Binder design against a Caulobacter RelE/ParE family toxin

The site on this type II toxin-antitoxin system toxin, a RelE/ParE family protein from Caulobacter, posed a mixed chemical problem. Its helices and adjoining strand placed nonpolar side chains among arginines, lysines and glutamates, so a binder had to cover greasy surface while accommodating charges of both signs. All structures, and all judgments of whether a change helped binding, were computed rather than measured.

Target sequence: MPPRPEGGVSAAGGDPGKPGLKPVRLSKTATADIRSIGNDIAIDKPRAAEAFVEQIIQRCHSIADAPEGYGLRSAFGTGVRGVAIRPYVILYRVREKDILILGVRHGARRPTPFR

Starting 84-residue minibinder: MLEFLYRVYEKIKEDDPELAKKFLKFIEKFKKKREEIKEKGEEPDEDEIFFDGMFNGPEKEQKADTKIMMYFFREEDKYEAENR

In silico complex, binder last:
């Protein structure tokens, strides 16, 4: 039996979840960004595309461990924070009940604000 | 979308029958969730149902789910080109 209450969690895989961690959700825009990134890489390197998309997903889920631990990226909109995954930045907002992944943008491109 | 998911299933089956079996189980869960939403009188957001299921699946299934998503993304591009 895992410990409780701090350890009385249901966890998928090797990282135990904590009660009260906010779920991470993808916006439609973030899904489209990931699609574009994955498909662009897959033109020449399909296995690398799979690996990178997996890394993006893993990084998105890691945000739940420290939702406010990453810096604000105000050029992308009010309350928007960014997590680097070179050459991209995962852009997200902490909401009352969840963490919303807003998009994944190339770090060298001009910011476009999210609403 | 269900017809599109079976299109993706057939492409996966050509390459990786075991992965296709896992995806077929996912399609059954997708169908059940869609029916539940319809029975409440709501309009299901099929993209949301699919991607929430793939993105938030068990960590041990993440590699398989990512592969399925890459098949889905590839077929999606082909489908949009067909309907230009």
């Amino acid at each position: 039996m895992p410990p409780r209450p701090e350890g009385g969690v249901s966890a998928a895989g090797g990282d135990p979840g904590k009660p009260g961690l906010k779920p991470v959700r993808l916006s439609k825009t973030a899904t489209a960004d990931i699609r574009s990134i994955g498909n662009d890489i897959a033109i020449d390197k399909p296995r690398a595309a799979e690996a990178f998309v997996e890394q993006i997903i893993q990084r998105c889920h890691s945000i739940a461990d420290a939702p406010e631990g990453y810096g604000l990226r105000s050029a992308f909109g009010t309350g928007v924070r960014g997590v680097a995954i070179r050459p991209y930045v995962i852009l997200y907002r902490v909401r009352e009940k969840d963490i919303l992944i807003l998009g994944v943008r190339h770090g060298a491109r001009r910011p476009t604000p999210f609403r | 979308m269900l017809e599109f998911l079976y299109r993706v299933y057939e492409k996966i089956k050509e390459d990786d029958p075991e992965l296709a079996k896992k995806f077929l189980k996912f399609i059954e869960k997708f169908k059940k969730k869609r029916e539940e939403i319809k029975e409440k009188g709501e309009e299901p957001d099929e993209d949301e149902i699919f991607f929430d299921g793939m993105f938030n699946g068990p960590e041990k299934e993440q590699k398989a789910d990512t592969k399925i998503m890459m098949y889905f993304f590839r077929e999606e591009d082909k489908y949009e080109a067909e309907n230009r």

The binder met the target mainly through its third and fourth helices. Every swap below was made in the binder, on the running best, which was at first the starting sequence.

Design 1. F55->Y with D77->A gave a far poorer predicted binder, and both swaps were dropped. In helix 3, F55 had lain against target V24, L26, I57, C60 and H61, while D77 in helix 4 had paired with target R35 and N39. No reliable pose emerged. Burying a hydroxyl or losing the carboxylate could each have been costly, but the two effects could not be separated.

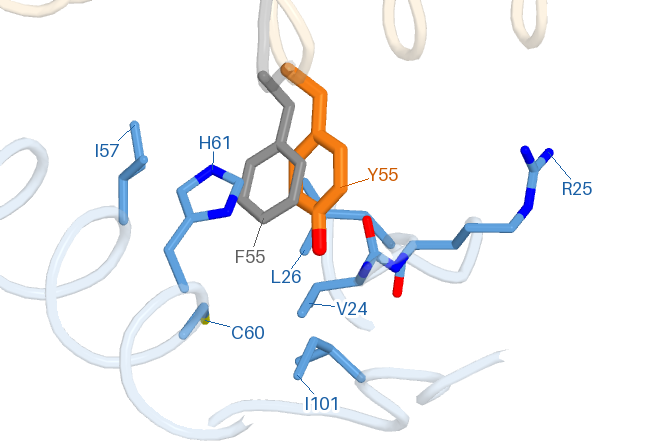
F55->Y overlaid on the earlier pose near target L26, I57 and H61, with the old side chain gray, the new one orange and target residues blue. The close-ups each come from a single predicted structure, whose polar contacts are dashed; some don't hold up in repeat predictions, and the text doesn't count them.

Design 2. F73->Y was predicted to destabilize the complex severely and was rejected. This helix 4 ring had rested on target I34 and R35, with a backbone hydrogen bond linking the residue to target N39. The model could not place the variant with confidence, suggesting that the spot lacked room or a partner for the added hydroxyl.

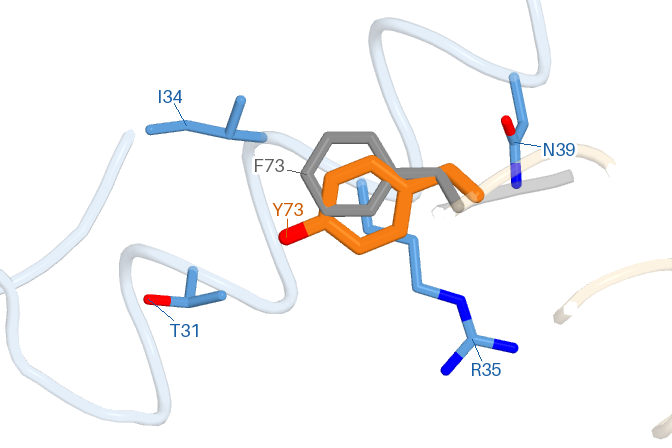
F73->Y overlaid on the earlier pose near target I34, R35 and N39.

Design 3. E48->D made the binder more likely to bind, by the model, and gave a new running best. In helix 3, the glutamate had formed a salt bridge with target R25 alone, whereas the aspartate reached both R25 and K28. The shorter side chain apparently held its charge where two cations could share it.

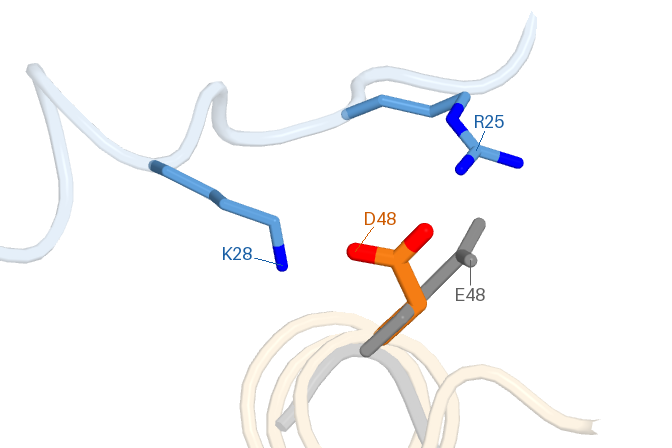
E48->D beside target R25 and K28.

Design 4. With F55->W and R74->N, the design was much less likely to bind, by the model, and was discarded. Tryptophan kept target L26 and I57 and reached V53, but no longer touched V24 or C60. Binder N56 also lost its hydrogen bond to the target V24 backbone. R74, in helix 4, had only grazed target N39, and asparagine made no lasting contact. A poor fit of the larger ring was the likelier cause, although it was not tested alone.

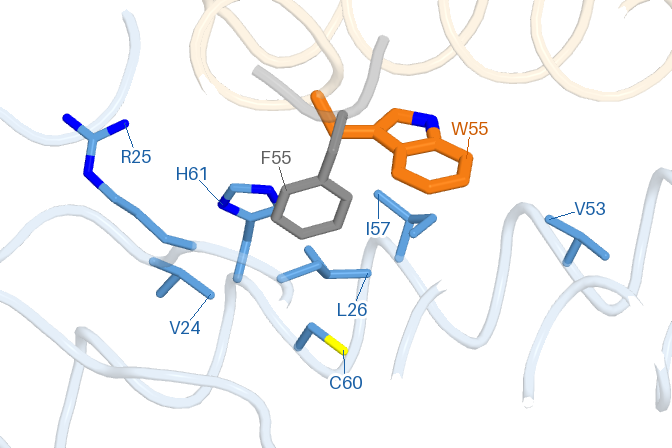
F55->W among target V24, L26, V53, I57, C60 and H61.

Design 5. T66->A was predicted to stabilize the complex and was carried forward. Both side chains sat in helix 4 against target V53 and E54. Elsewhere, binder F55 traded side-chain contact with target V24 and H61 for I56, and binder Q62 gained a hydrogen bond to target H61. Alanine is small and favors helices, which may have let the two surfaces settle together more comfortably.

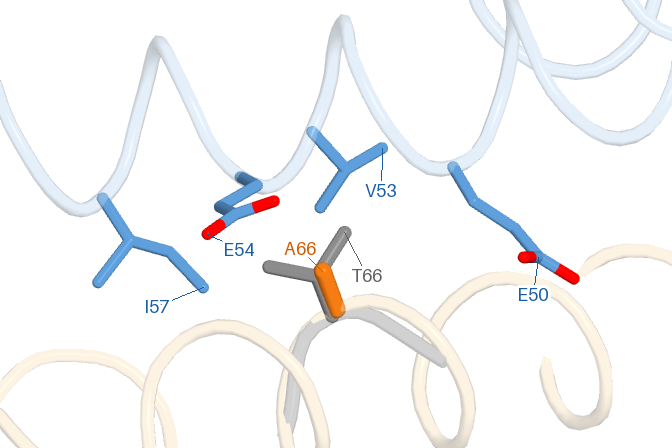
T66->A near target V53 and E54, with the old binder overlaid on the new pose.

Design 6. M70->Y produced a much poorer predicted binder and was not kept. From helix 4, methionine had spanned target G38, A49, E50 and V53. Tyrosine left G38 and V53, touching target A42 and hydrogen bonding to the P46 backbone instead, while binder Q62 lost its packing against target I57 and Q58. The rigid ring probably could not follow the surface that the flexible methionine had covered.

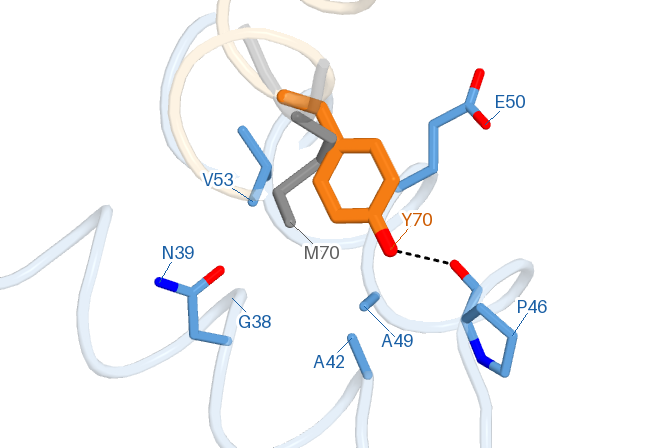
M70->Y among target G38, A42, P46, A49, E50 and V53.

Design 7. K32->L left predicted binding essentially unchanged, and the running best stood. Neither lysine nor leucine at this helix 2 position made a persistent contact with the target, consistent with a position outside the interface.

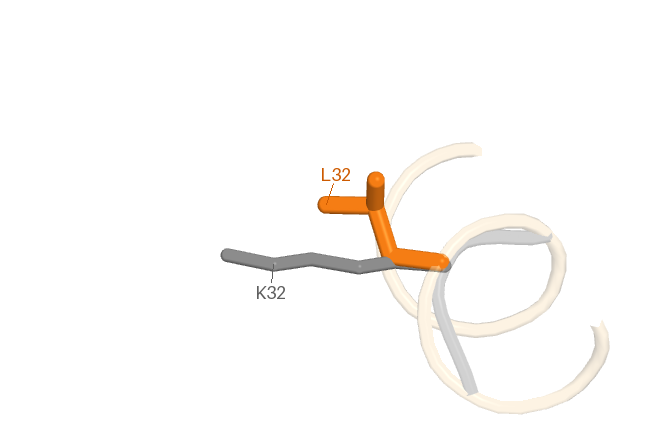
K32->L, with the old binder overlaid on the new pose and no target residue close enough to be drawn.

Design 8. N56->V and K67->V together were predicted to destabilize the complex greatly, and neither was retained. N56, in the loop between helices 3 and 4, had touched target P23 and V24 and hydrogen bonded to the V24 backbone. Valine, whose side chain cannot make that bond, met target P16 instead. In helix 4, V67 hardly reached target E50, on which the lysine had rested. The binder shifted, and its F55 left target L26 and I56. Either swap could have contributed.

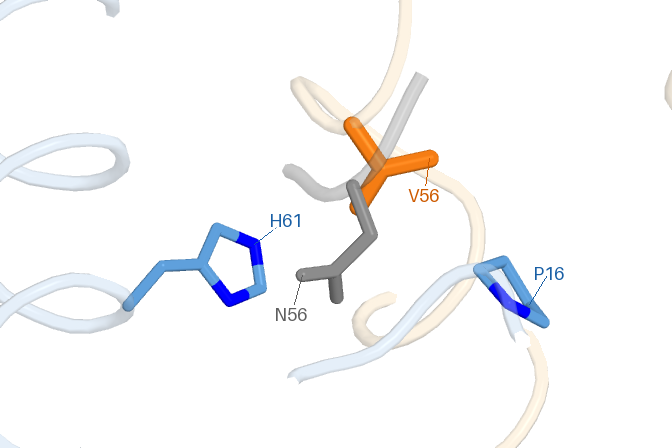
N56->V near target P16 and H61, with the old binder overlaid on the new pose.

Design 9. The pair Q62->T and M70->Q left the binder far less likely to bind, by the model, and was abandoned. Q62, early in helix 4, had contacted target I57, Q58 and H61, and M70 had covered the patch around target V53. No dependable pose was found. A polar amide may have suited that largely nonpolar patch badly, but the threonine could also have been responsible.

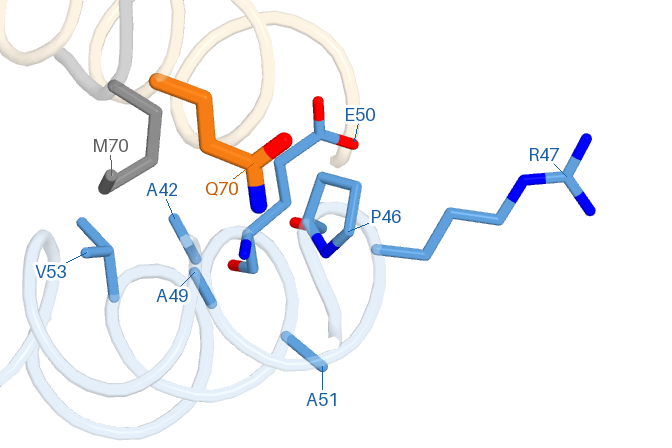
M70->Q overlaid on the earlier pose near target A49, E50 and V53.

Design 10. K63->Y was a far poorer predicted binder, so the lysine stayed. This helix 4 residue had lain along target E54 and formed a salt bridge with it. The variant had no trustworthy pose, plausibly because a bulky neutral ring could not replace that charge pairing.

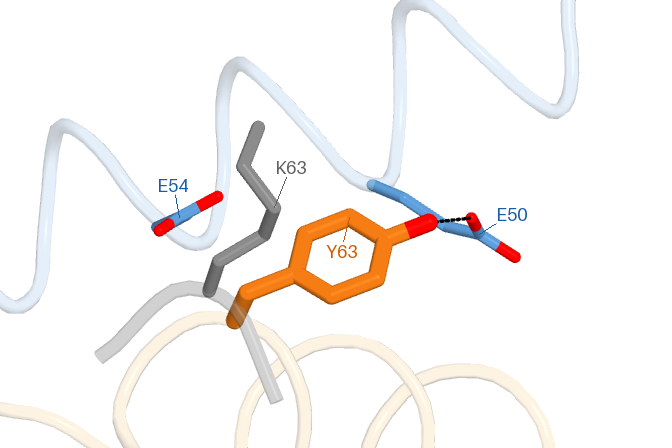
K63->Y near target E50 and E54.

Design 11. After E76->G, the design was about as likely to bind, by the model, and the swap was not adopted. The helix 4 glutamate had formed a salt bridge with target R35, while glycine offered that arginine only a backbone hydrogen bond. Binder D77 and E80 also served R35, which may have made one carboxylate dispensable.

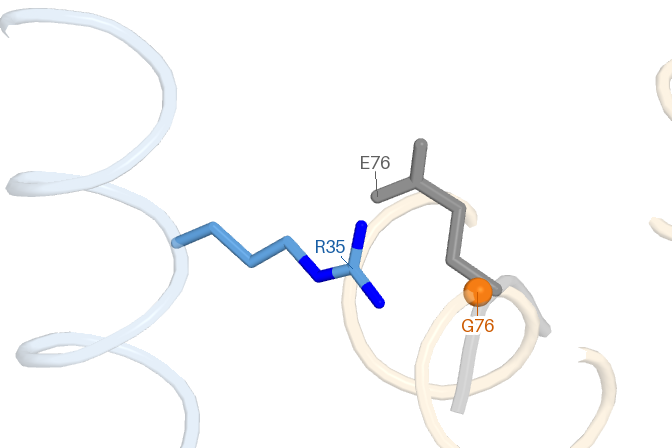
E76->G beside target R35.

Design 12. N56->H yielded a poorer predicted binder and was set aside. Histidine gave up the hydrogen bond to the target V24 backbone and lay against target H61. As in design 8, the binder shifted and its F55 lost target L26 and I56. Seeing this with a single swap suggested that the asparagine helped hold the binder in register.

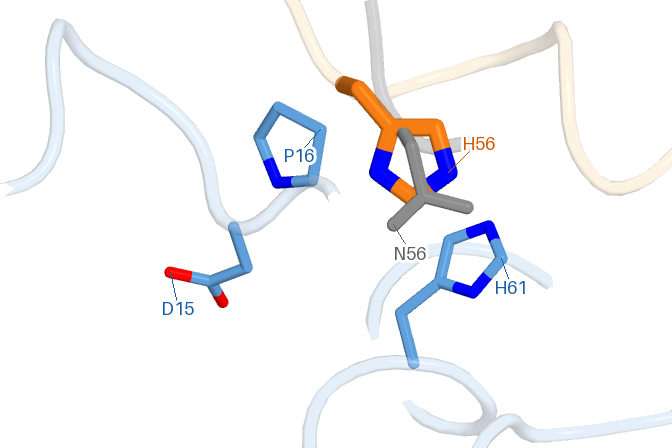
N56->H near target D15, P16 and H61, with the old binder overlaid on the new pose.

Design 13. Q62->D with K78->E was predicted to stabilize the complex, and both swaps entered the running best. Aspartate kept the contact with target I57 and the hydrogen bond to H61 but let go of Q58. Position 78, also in helix 4, had no regular target contact before or after. Binder E59 came against target H61, though also near the like-charged D65, and binder D45 lost its salt bridge to target K28. These mixed contacts did not explain the gain, and neither swap could be credited alone.

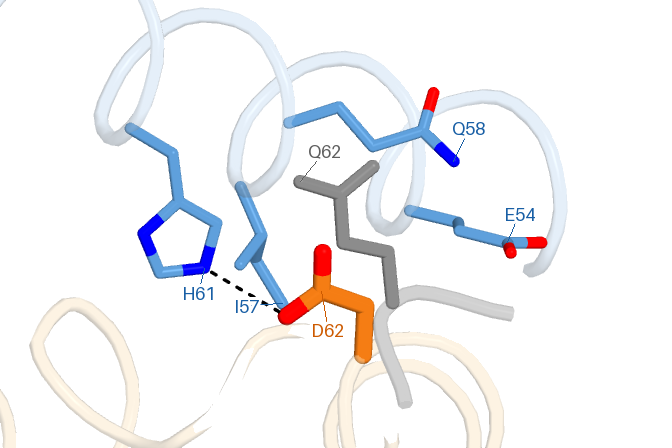
Q62->D among target E54, I57, Q58 and H61.

Design 14. Combining F55->M and D77->N made binding much less likely, by the model, and the running best was unchanged. Methionine held target L26 and I57 and gained H61, but lost I56 and C60. N77 kept the hydrogen bond to target N39 without the salt bridge to R35, and the binder shifted. Both poorer nonpolar packing and the missing charge were possible causes.

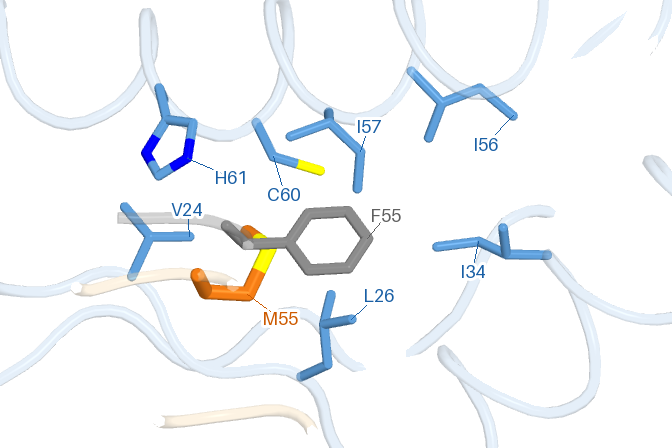
F55->M among target L26, I56, I57, C60 and H61.

Design 15. K60->M plus E76->Y was predicted to destabilize the complex strongly and was turned down. Position 60, in helix 4, made no stable target contact with either residue. Tyrosine lay on target R35 without a salt bridge, and the binder moved, its F55 losing target I56. Since glycine had been tolerated at position 76, the lost charge alone seemed an unlikely explanation. The ring's bulk or the swap at position 60 may have mattered more.

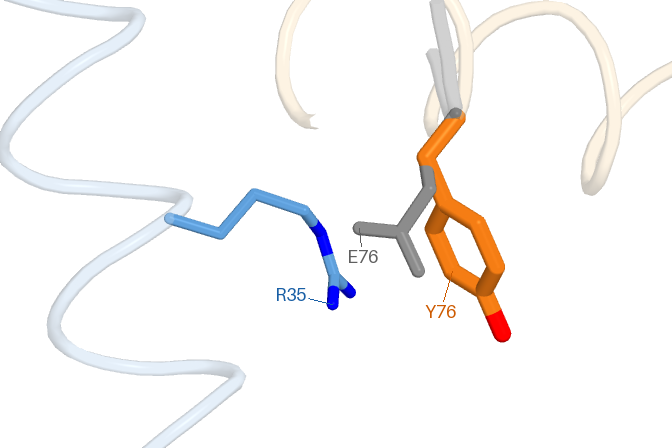
E76->Y beside target R35.

Design 16. F55->M by itself gave a far poorer predicted binder and was rejected. Methionine touched target L26 and H61 but lost I56, I57 and C60, and the salt bridge to target R25 passed from binder D48 to D52. This swap was therefore enough to cause a loss like that in design 14. The flat phenyl ring apparently filled this nonpolar patch better than a slender chain could.

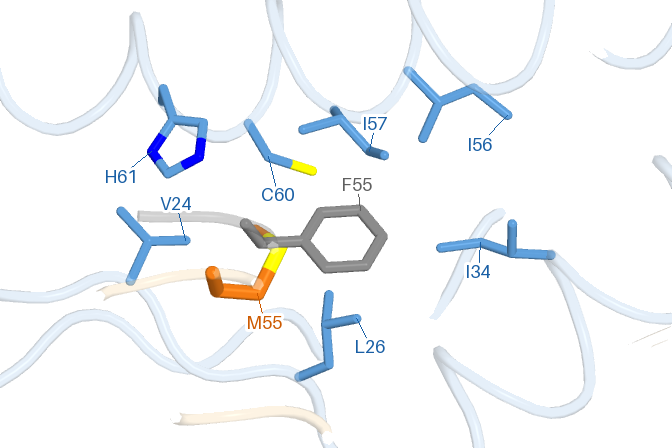
F55->M near target L26, I56, I57, C60 and H61.

Design 13 was the best overall, carrying E48->D, Q62->D, T66->A and K78->E. It was a far better predicted binder than the start, with a confidently modelled interface.

Final sequence: MLEFLYRVYEKIKEDDPELAKKFLKFIEKFKKKREEIKEKGEEPDEDDIFFDGMFNGPEKEDKADAKIMMYFFREEDEYEAENR

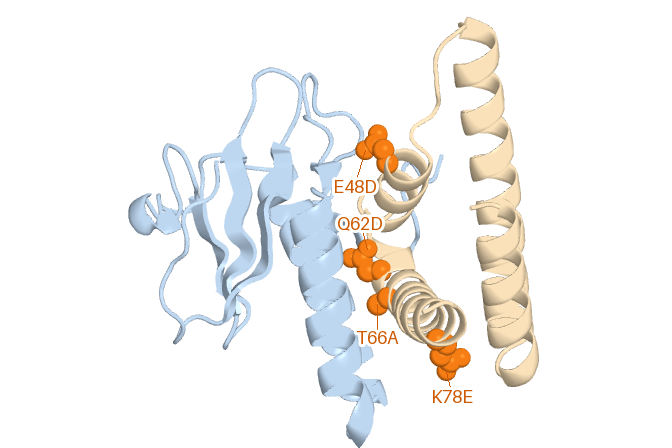
The final complex, with the target pale blue, the binder pale orange and side chains that differ from the start shown as orange spheres.

The predictions favored a closely fitted nonpolar core in the binder: F55 against target L26, I56, I57 and C60, F73 against target I34 and R35, M70 across target G38 to V53, and a small alanine at position 66 over target V53 and E54. Around it, they favored D48 facing target R25, K63 facing target E54, and N56 hydrogen bonding to the target V24 backbone. D62 was accommodated beside target H61, though its own benefit was not isolated. Acidic side chains at binder positions 76, 77 and 80 met target R35, and the first of these appeared expendable. The predictions argued against tyrosine at binder positions 63, 70 and 73, against replacing N56, and against trading F55 for any of the more polar, larger or more flexible side chains tried.